Engineer: What makes this site hard to bind? The target is a DUF6176 family protein from Halorubellus.
Target sequence: MTEVQLARCEVRSGKEDRIRDWYETLANDRFSETAASLVSEGTLTESAFLQQNEGGASYLYVLMEWTDSDDAPPSADETLAIVEEHHDVLAETLVGEDWEELEPLGHMVNPER
The binder is a nanobody, numbered here sequentially along the chain.
Starting binder sequence: QVKLQESGGGLVQPGESLTLSCAVSVRTGGRLDLGWYRQAPGKQREMVASITDGGIINYLDSVKGRFTVSRDNTKNTVKLQMNSLKPEDTAIYYCNAILTRFSVPLSYWGQGTQVTVSS

The predicted pose of the binder on its target:
Amino acid sequence: MTEVQLARCEVRSGKEDRIRDWYETLANDRFSETAASLVSEGTLTESAFLQQNEGGASYLYVLMEWTDSDDAPPSADETLAIVEEHHDVLAETLVGEDWEELEPLGHMVNPER
Amino acid sequence: QVKLQESGGGLVQPGESLTLSCAVSVRTGGRLDLGWYRQAPGKQREMVASITDGGIINYLDSVKGRFTVSRDNTKNTVKLQMNSLKPEDTAIYYCNAILTRFSVPLSYWGQGTQVTVSS
């Protein structure tokens, strides 16, 4: 059984392109490091979305999906550099890192996936 | 995701000891940082002790040397040993967890347990 969580955080004015470039890096040039972090966390997917508003606040939305596993996730034997770098970018680009979790209404998963 | 249940509060005399315990239920992976906060009537909630997933511990200055936080990941508990209790330690004590996955740190709170140190 999988679970999902959606959260958002306001993006600092003028940092929208920094976030775009960083997520492109996470998903492409440094994807193997990103994937290793998700594996160590037991996360199936992380999807990030940018809502850029003209004349208003921009928001980064992150949707995460994981399994409801009874197994204890293995402790990371090492801190991955990508995790620290990711947190540094978020601190640079997000207002206060004040994440707001949105209310989940439903999670409909194709049983054949 | 994370559920927290405190126990161990009560009424004690100055100088006595209490041990608070928090049962932690985690359904997903990630870094789990745990801590204890307290709130006295008319005051803001304040951090008392914290212990990170990697074992780094911090204390509020006024409790250093008297309080000890510990965690047992095999029993999924975090404890606060409170020695040499003073009337100013009277408060509702809350267990706190911060679950950090790759991007989103989320904060969870227990219901709280009352500690009263008679004057």
């Amino acid at each position: 059984m999988t679970e999902v969580q959606l959260a958002r955080c306001e993006v600092r004015s003028g940092k929208e392109d920094r976030i775009r470039d960083w997520y492109e890096t996470l998903a492409n040039d440094r994807f193997s490091e990103t994937a290793a972090s998700l594996v160590s966390e037991g996360t199936l997917t992380e999807s990030a979305f940018l809502q850029q508003n003209e004349g208003g606040a921009s928001y980064l939305y992150v949707l995460m999906e994981w399994t409801d596993s009874d197994d204890a996730p293995p402790s990371a034997d090492e801190t991955l550099a990508i995790v620290e770098e990711h947190h540094d970018v978020l601190a640079e680009t997000l207002v206060g890192e004040d994440w707001e979790e949105l209310e989940p209404l439903g999670h409909m998963v194709n049983p054949e996936r | 995701q994370v559920k927290l249940q405190e126990s161990g509060g009560g009424l004690v005399q100055p100088g006595e000891s209490l041990t608070l315990s928090c049962a932690v239920s985690v359904r997903t992976g990630g870094r789990l940082d745990l801590g204890w906060y307290r709130q006295a009537p008319g005051k803001q909630r304040e951090m008392v002790a914290s212990i990170t997933d990697g074992g780094i511990i911090n204390y509020l200055d006024s409790v250093k040397g008297r309080f000890t936080v510990s965690r047992d990941n095999t029993k999924n508990t975090v404890k606060l040993q409170m020695n040499s209790l003073k009337p100013e330690d009277t408060a509702i004590y809350y267990c706190n967890a911060i679950l950090t996955r790759f991007s989103v740190p989320l904060s969870y709170w227990g219901q709280g347990t009352q500690v009263t140190v008679s004057s």

Analyst: The site mixes surfaces that want different partners. The target's Leu26, Leu38, Ile82 and Val83 form a greasy patch, but Glu41, Glu46 and His86 sit right beside it. Nearby are a broad aromatic surface, Trp66, and acidic loop residues such as Asp68 and Glu101. A binder has to bury oil without stranding polar groups. The starting design inserts Phe102 of its CDR3 into the greasy patch, flanked by Arg101, Ser103 and Val104, while CDR1 reaches Glu41 and Asp68. Everything we discuss, structures and binding outcomes alike, is a computer estimate; none of it has been measured.

Engineer: Start with Phe102, in the middle of CDR3. Claim: the F102M candidate and the working design bind the target about equally. True or false?

Analyst: False; the candidate is predicted to bind worse. Phe102 lies against the target's Leu26, Leu38, Ile82, Val83 and His86, and its backbone hydrogen-bonds to Glu41 and His87. With Met102 the model no longer settles on a trustworthy placement, so no replacement contacts can be read. Methionine is greasy but not aromatic, and the pocket may favor a ring. The working design stays as it was.

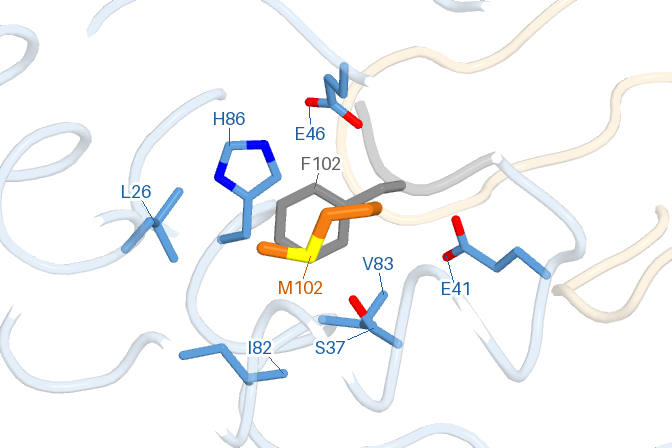
Close-up of F102M, with the old side chain gray, the new one orange and target residues including Leu26, Glu41, Val83 and His86 blue. The close-ups each come from a single predicted structure, whose polar contacts are dashed; some don't hold up in repeat predictions, and the text doesn't count them.

Engineer: Next, G29Y/R101I, one substitution in CDR1 and one in CDR3. If the binder carried both, would its predicted binding get stronger?

Analyst: No, it is predicted to weaken instead. Gly29 shares a backbone-to-backbone hydrogen bond with the target's Glu41, and Arg101 hydrogen-bonds to Gln5 while resting on Met64 and Trp66. The new pair gives no reliable pose. Isoleucine cannot make arginine's side-chain hydrogen bond, which may contribute, but the two changes can't be separated. Neither is kept.

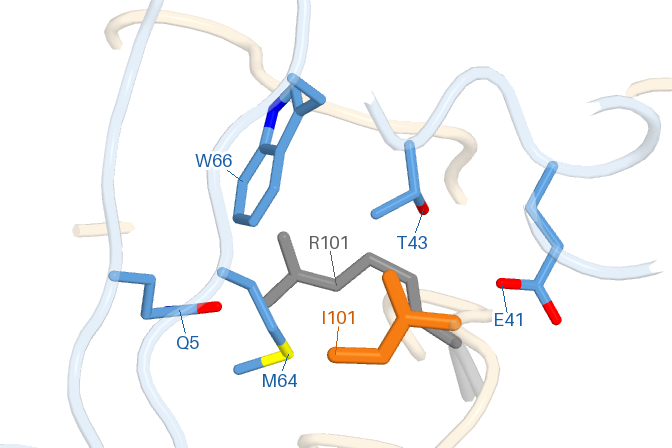
Close-up of R101I, with the target's Gln5, Glu41, Thr43, Met64 and Trp66 drawn.

Engineer: Back to Phe102, this time with a branched side chain. True or false: the F102I candidate binds the target less tightly than the working design does?

Analyst: True, it is predicted to bind less tightly. The same pocket contacts are at stake, and again the model finds no dependable placement. Isoleucine is greasy but smaller than phenylalanine and has no ring, so it probably fills the space less well. Phe102 remains.

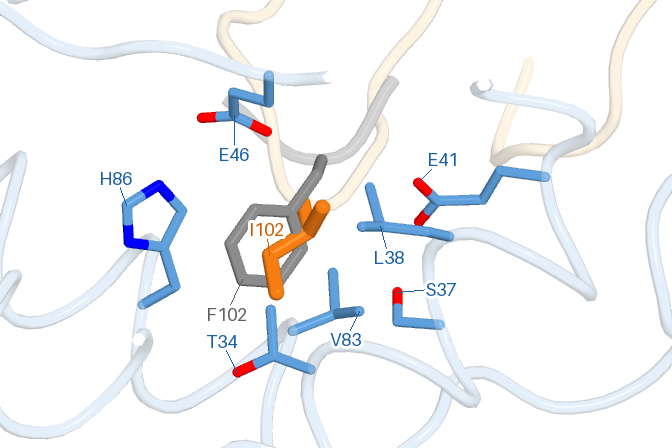
Close-up of F102I, with target residues including Ser37, Leu38, Val83 and His86 drawn.

Engineer: Val104 sits two places further along CDR3. Does V104M weaken or strengthen the binder's predicted grip on the target?

Analyst: Neither; the predicted grip is essentially unchanged. Val104 touches the target's Ala7, Val62, Met64 and Trp99, and Met104 touches the same four. Swapping one greasy side chain for another seems to suit this surface. Next door, Ser103 gains contact with Met64 but loses its hydrogen bond to His86. With no gain, the substitution isn't carried forward.

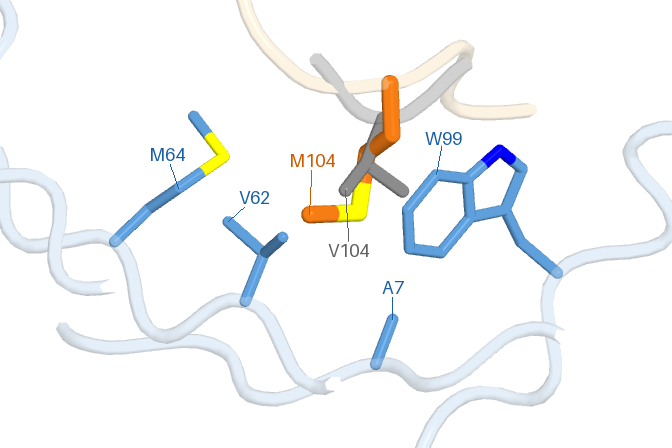
Close-up of V104M, with the target's Ala7, Val62, Met64 and Trp99 drawn.

Engineer: Claim: the S103I candidate and the working design bind the target about equally. True or false?

Analyst: False; the candidate is predicted to bind worse. Ser103, in CDR3, hydrogen-bonds to the target's Glu46 and His86 and touches Val62. Isoleucine can't form side-chain hydrogen bonds, so those polar partners would probably go unsatisfied. No confident placement emerges for it, and Ser103 stays.

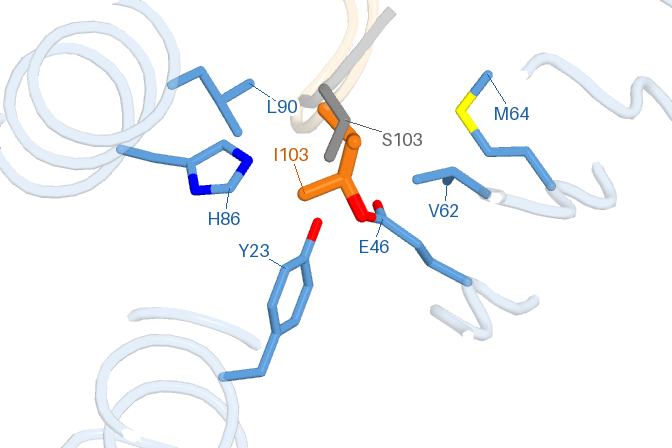
Close-up of S103I, with target residues including Glu46, Val62, Met64 and His86 drawn.

Engineer: Now a CDR3 pair, F102Y/P105I. Would it make predicted binding stronger?

Analyst: No, binding is predicted to stay about the same. Tyr102 keeps its backbone hydrogen bonds to the target's Glu41 and His87 and still meets Val83 and His86, but loses Leu26, Leu38 and Ile82. Pro105 leaves Trp99, and Ile105 meets His87 instead. The whole pose shifts: the CDR1 contacts of Arg27, Thr28 and Gly29 disappear, while Leu106 reaches Trp99 and Tyr108 hydrogen-bonds to Glu101. Perhaps these losses and gains offset one another. The pair is not adopted.

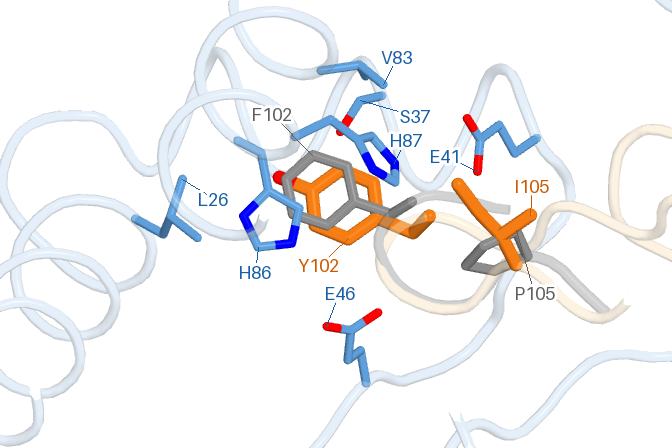
Close-up of F102Y/P105I, with target residues including Leu26, Glu41, Val83 and His87 drawn.

Engineer: A CDR3 triple: T100I/S103F/V104I. True or false: this candidate binds the target less tightly than the working design does?

Analyst: True, it is predicted to bind less tightly. Thr100 only grazes the target's His87, whereas Ser103 hydrogen-bonds to Glu46 and His86, and Val104 lies on Ala7, Val62, Met64 and Trp99. The triple yields no trustworthy pose. Phenylalanine can't replace serine's side-chain hydrogen bonds, a plausible factor, though nothing here isolates it. The working design is unchanged.

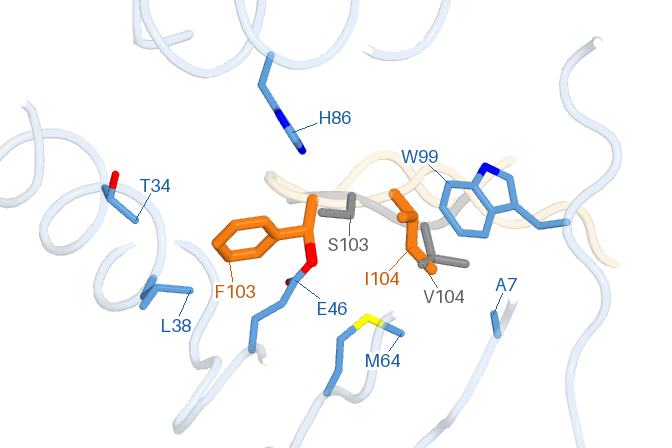
Close-up of S103F/V104I, with target residues including Ala7, Glu46, His86 and Trp99 drawn.

Engineer: Over to CDR1, with G30K/R31Y. Does this pair weaken or strengthen the predicted grip?

Analyst: It strengthens it, by prediction. Gly30 merely brushes the target's Glu41, and Arg31 has no steady contact. In a shifted pose, Lys30 lies along Asp77, Glu78 and Thr79, with a hydrogen bond to Thr79, and Tyr31 rests on Val83. Positive lysine beside two acids is a plausible benefit. Arg27's salt bridge to Asp68 and Gly29's bond to Glu41 are lost, so the gain has a price. The pair is carried forward together, and Lys30 and Tyr31 join the working design.

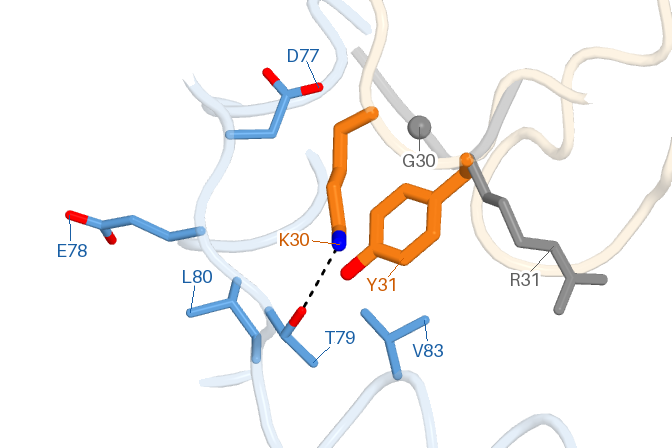
Close-up of G30K/R31Y, with the old binder laid onto the new pose and target residues including Asp77, Glu78, Thr79 and Val83 drawn.

Engineer: Another triple on that background: V26L/G29N in CDR1 and P105T in CDR3. Claim: it and the working design bind the target about equally. True or false?

Analyst: False; the candidate is predicted to bind better. Val26 has no steady contact, while Leu26 lies on the target's Trp66, where a larger greasy side chain is a reasonable fit. Gly29 grazes Pro74, and Asn29 has no steady contact. Pro105 rests on Trp99, which Thr105 only grazes. The pose shifts again, bringing Arg27 to Met1 and Asp68, while Tyr31 leaves Val83. No single substitution can claim the gain, but all three are kept.

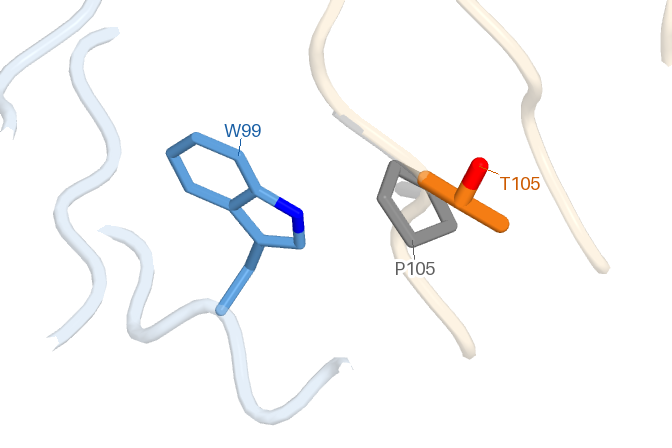
Close-up of P105T, with the target's Trp99 drawn.

Engineer: Tyr31 now hydrogen-bonds to the target's Ser40 and lies against Glu41. If the binder carried Y31I, would its predicted binding get stronger?

Analyst: No, it is predicted to weaken. Ile31 has no steady contact with the target. It lacks tyrosine's hydroxyl, so the hydrogen bond to Ser40 is gone. The pose also moves: Arg27 loses Met1 and Asp68, while Arg101 gains a hydrogen bond to Thr43 and Leu106 reaches Trp99. Those gains don't appear to compensate. Tyr31 stays.

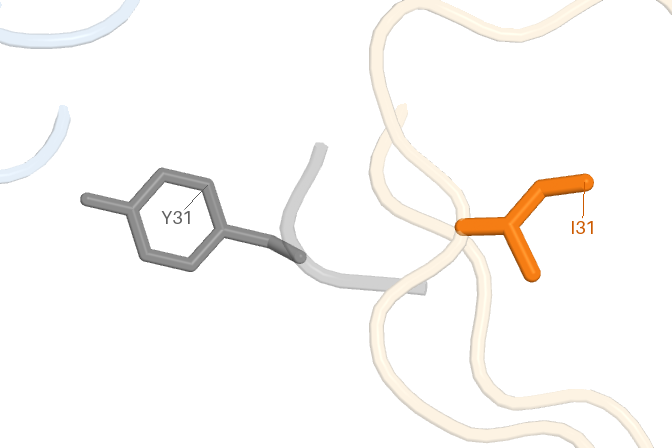
Close-up of Y31I, with the old binder laid onto the new pose and no target residue near enough to be drawn.

Engineer: R27Y/F102T/L106T spans CDR1 and CDR3. True or false: this candidate binds the target less tightly than the working design does?

Analyst: True, and by a large predicted margin. Arg27 has a salt bridge with the target's Asp70 and a backbone hydrogen bond to Asp68; Phe102 fills the greasy pocket; Leu106 touches Glu101. With all three replaced, no reliable pose remains. Small, polar threonine is a poor stand-in for phenylalanine in that pocket, which may matter, but the shares can't be divided. None is adopted.

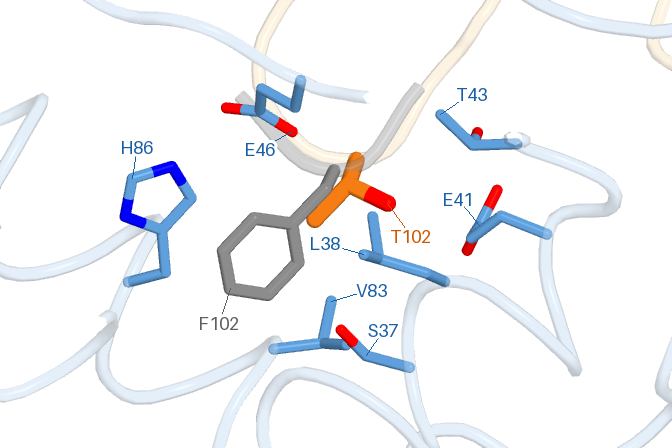
Close-up of F102T, with target residues including Ser37, Leu38, Val83 and His86 drawn.

Engineer: Lys30 currently hydrogen-bonds to the backbone of the target's Ser40 and rests on Pro74. Does K30G weaken or strengthen the predicted grip?

Analyst: It strengthens it, by prediction. Gly30 gives up those side-chain contacts but forms a backbone-to-backbone hydrogen bond with the target's Glu41. Around it, Asn29 now hydrogen-bonds to Thr43 and lies on Trp66, and Arg27's backbone bonds to Trp66 instead of Asp68. Having no side chain, glycine may let this loop sit closer. It is carried forward, restoring the original residue here while Tyr31 remains.

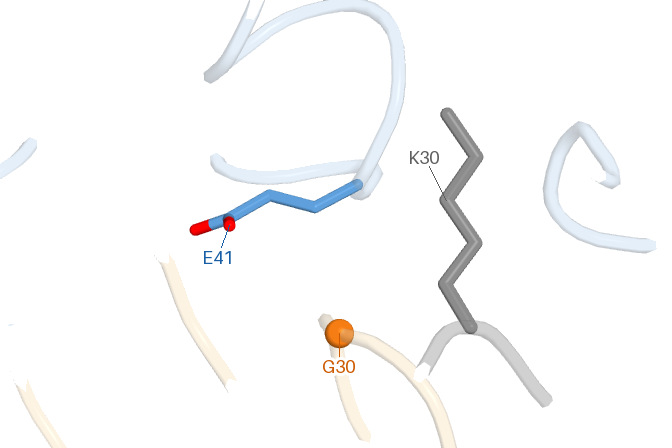
Close-up of K30G, with the old binder laid onto the new pose and the target's Glu41 drawn.

Engineer: Same position, with a ring. Claim: the G30H candidate and the working design bind the target about equally. True or false?

Analyst: False; the candidate is predicted to bind far worse. His30 touches the target's Ala72, but the backbone bond to Glu41 is lost, as are Asn29's contacts with Thr43 and Trp66. Arg27 gains a salt bridge to Asp68, and Arg101 a hydrogen bond to the backbone of Glu41, without rescuing the prediction. The added bulk probably disturbs the loop. Gly30 stays.

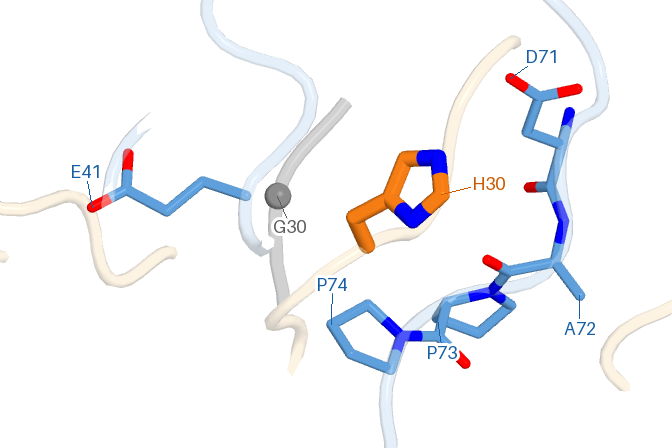
Close-up of G30H, with the old binder laid onto the new pose and target residues including Glu41, Ala72 and Pro74 drawn.

Engineer: Phe102 again, now with a polar side chain. Would F102Q make predicted binding stronger?

Analyst: No, it is predicted to weaken it greatly. Gln102 keeps the backbone hydrogen bonds to the target's Glu41 and His87, and its side chain adds others to Glu41, Thr43 and the backbone of Ser37. What goes is the contact with Leu26, Leu38, Ile82 and Val83. Polar bonds apparently don't repay the lost greasy burial. Phe102 holds its place.

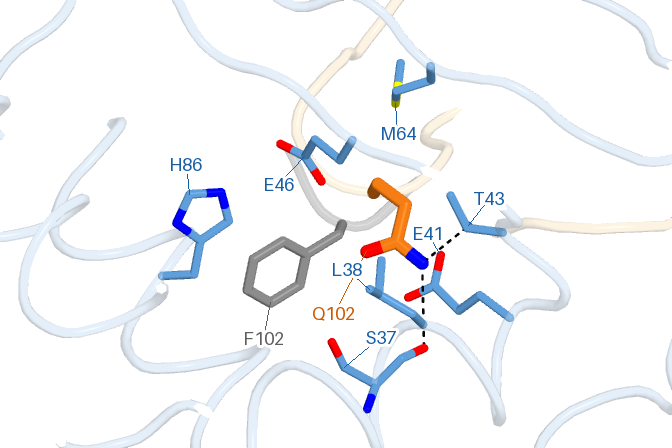
Close-up of F102Q, with target residues including Ser37, Leu38, Glu41 and Thr43 drawn.

Engineer: Two CDR3 positions: R101T/L106Y. True or false: this candidate binds the target less tightly than the working design does?

Analyst: True, much less tightly by prediction. Arg101 hydrogen-bonds to the target's Gln5 and lies against Glu41 and Met64; Thr101 keeps only Met64, perhaps because it is too short. Tyr106 retains Leu106's contacts with Trp99 and Glu101 and adds Ala7. Ser103 also loses its backbone bond to Trp99. The pair can't be untangled, and neither change is kept.

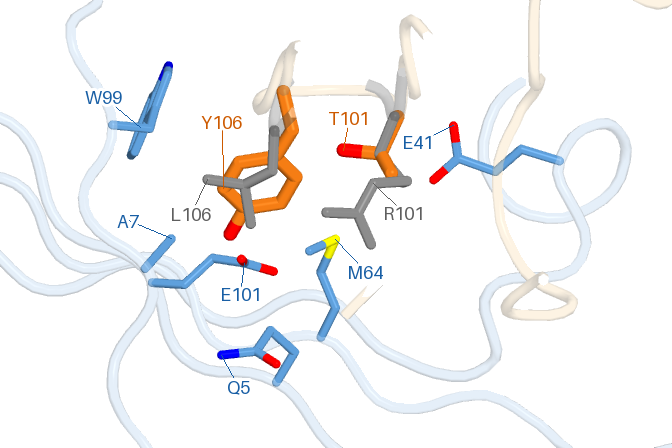
Close-up of L106Y/R101T, with target residues including Gln5, Ala7, Glu41 and Trp99 drawn.

Engineer: And R27P/F102Y/L106F? Does this triple weaken or strengthen the predicted grip?

Analyst: It weakens it, by prediction. Arg27's hydrogen bonds to the target's Trp66 and the backbone of Ser69 vanish, leaving Pro27 resting on Trp66. Tyr102 keeps most of the pocket but loses Ile82, and Phe106 spreads onto Gln5 and Ala7. Ser103 loses bonds to Tyr23 and Trp99. Lost hydrogen bonding may outweigh the extra aromatic contact, though no one substitution can be blamed. The working design stands.

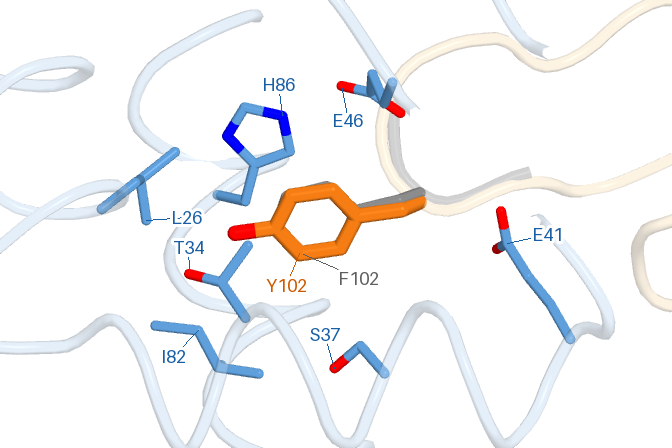
Close-up of F102Y, with target residues including Leu26, Glu41, Ile82 and His86 drawn.

Engineer: Claim: the L26F/T28R/R101Y candidate, with two changes in CDR1 and one in CDR3, binds the target about as well as the working design. True or false?

Analyst: False; it is predicted to bind far worse. Leu26 lies on the target's Glu3 and Trp66, but Phe26 finds no steady contact. Arg28 does gain a salt bridge with Asp70, a sensible match of charges. Tyr101, however, keeps Met64 and loses Arg101's bond to Gln5 and its contact with Glu41. One new salt bridge evidently doesn't cover the combined losses. None is adopted.

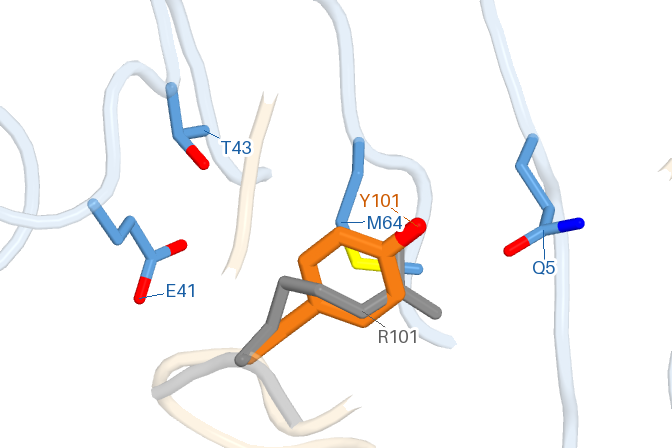
Close-up of R101Y, with the target's Gln5, Glu41, Thr43 and Met64 drawn.

Engineer: The pocket around Phe102 has an acid at its edge, Glu46. If the binder carried F102K, would its predicted binding get stronger?

Analyst: No, it is predicted to weaken greatly. Lys102 does form a salt bridge with the target's Glu46, but it loses Leu26, Leu38 and Ile82. The CDR1 bonds from Gly30 to Glu41 and Tyr31 to Ser40 go too. Placing a charge in a largely greasy pocket is probably costly. Phe102 remains.

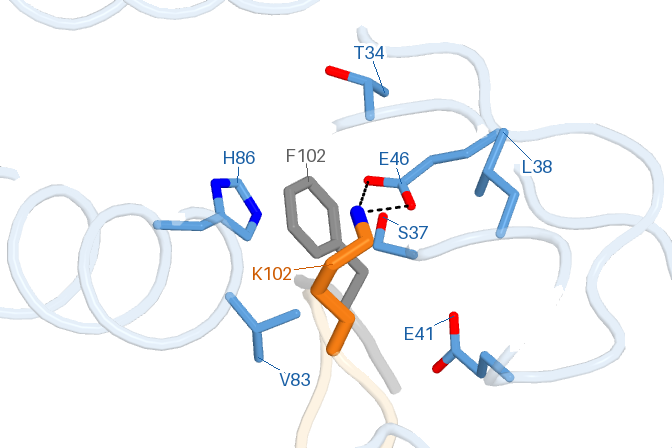
Close-up of F102K, with target residues including Leu38, Glu46, Val83 and His86 drawn.

Engineer: R27V/D53Y/L106D touches CDR1, CDR2 and CDR3. True or false: it binds the target less tightly than the working design does?

Analyst: True, and far less tightly by prediction. Val27 loses Arg27's hydrogen bonds to the target's Trp66 and Ser69 and touches Glu3 instead. Tyr53 gains ground on Pro73, Pro74, Ser75 and Ala76, where Asp53 only grazes Ser75. Asp106 replaces Leu106 beside Glu101, and like charges repel, a likely contributor. The effects remain entangled, and the working design is unchanged.

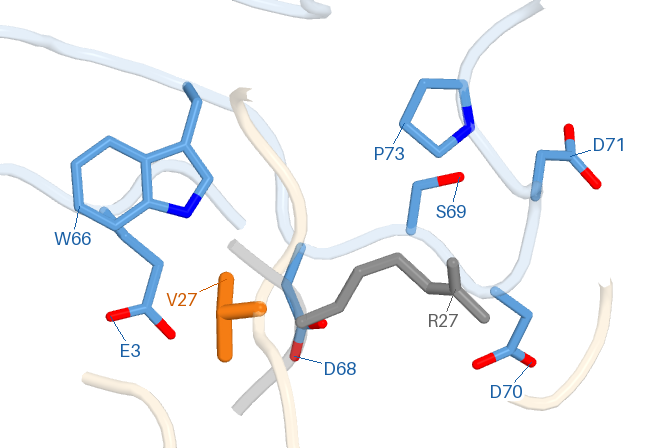
Close-up of R27V, with target residues including Glu3, Trp66, Asp68 and Ser69 drawn.

Engineer: So which design finishes best?

Analyst: The one reached with K30G. Compared with the start it carries V26L/G29N/R31Y/P105T, and it is predicted to bind far better, with a confident modelled interface.
Final binder sequence: QVKLQESGGGLVQPGESLTLSCAVSLRTNGYLDLGWYRQAPGKQREMVASITDGGIINYLDSVKGRFTVSRDNTKNTVKLQMNSLKPEDTAIYYCNAILTRFSVTLSYWGQGTQVTVSS

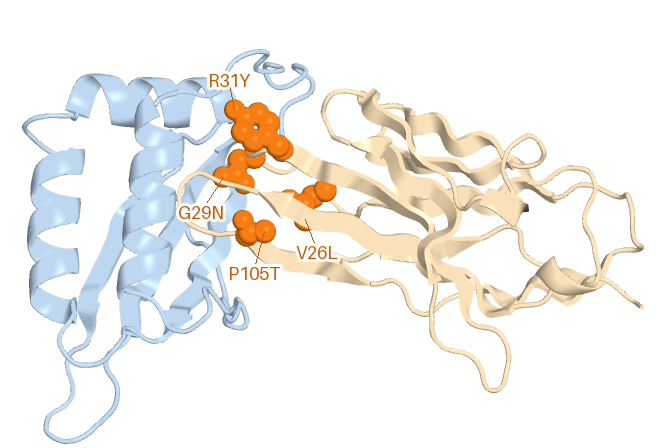
The whole final complex, with the target pale blue, the binder pale orange and the side chains that differ from the start shown as orange spheres.

Engineer: What does this target want from a binder?

Analyst: Above all, the predictions favor a large aromatic side chain at binder position 102, buried against the target's Leu26, Leu38, Ile82 and Val83. Phenylalanine is the safest choice. Methionine, isoleucine, glutamine and lysine each fall short alone; tyrosine appears only in combinations, one about equal and one worse.

Around it, position 103 favors a small hydrogen-bonding residue: serine serves Glu46 and His86, and isoleucine alone weakens the prediction. Position 104 wants a greasy side chain, with valine and methionine about equal. At 101, arginine reaches Gln5 and Glu41; isoleucine, threonine and tyrosine all sit in losing combinations, so that preference is likely but not isolated. The same caution covers Leu106, though an acid facing Glu101 looks unwise.

In CDR1, tyrosine at 31 outperforms isoleucine, and glycine at 30 outperforms lysine and histidine once the later changes are in place. Leu26 and Asn29 meet Trp66 in the final model, but they arrived together with Thr105, so their separate worth is unknown. Arg27 is best left alone, since every candidate that replaces it does worse, always alongside other changes.

The thing to avoid is trading greasy burial for a new polar contact. Gln102 and Lys102 both make that trade, and both are predicted to lose badly.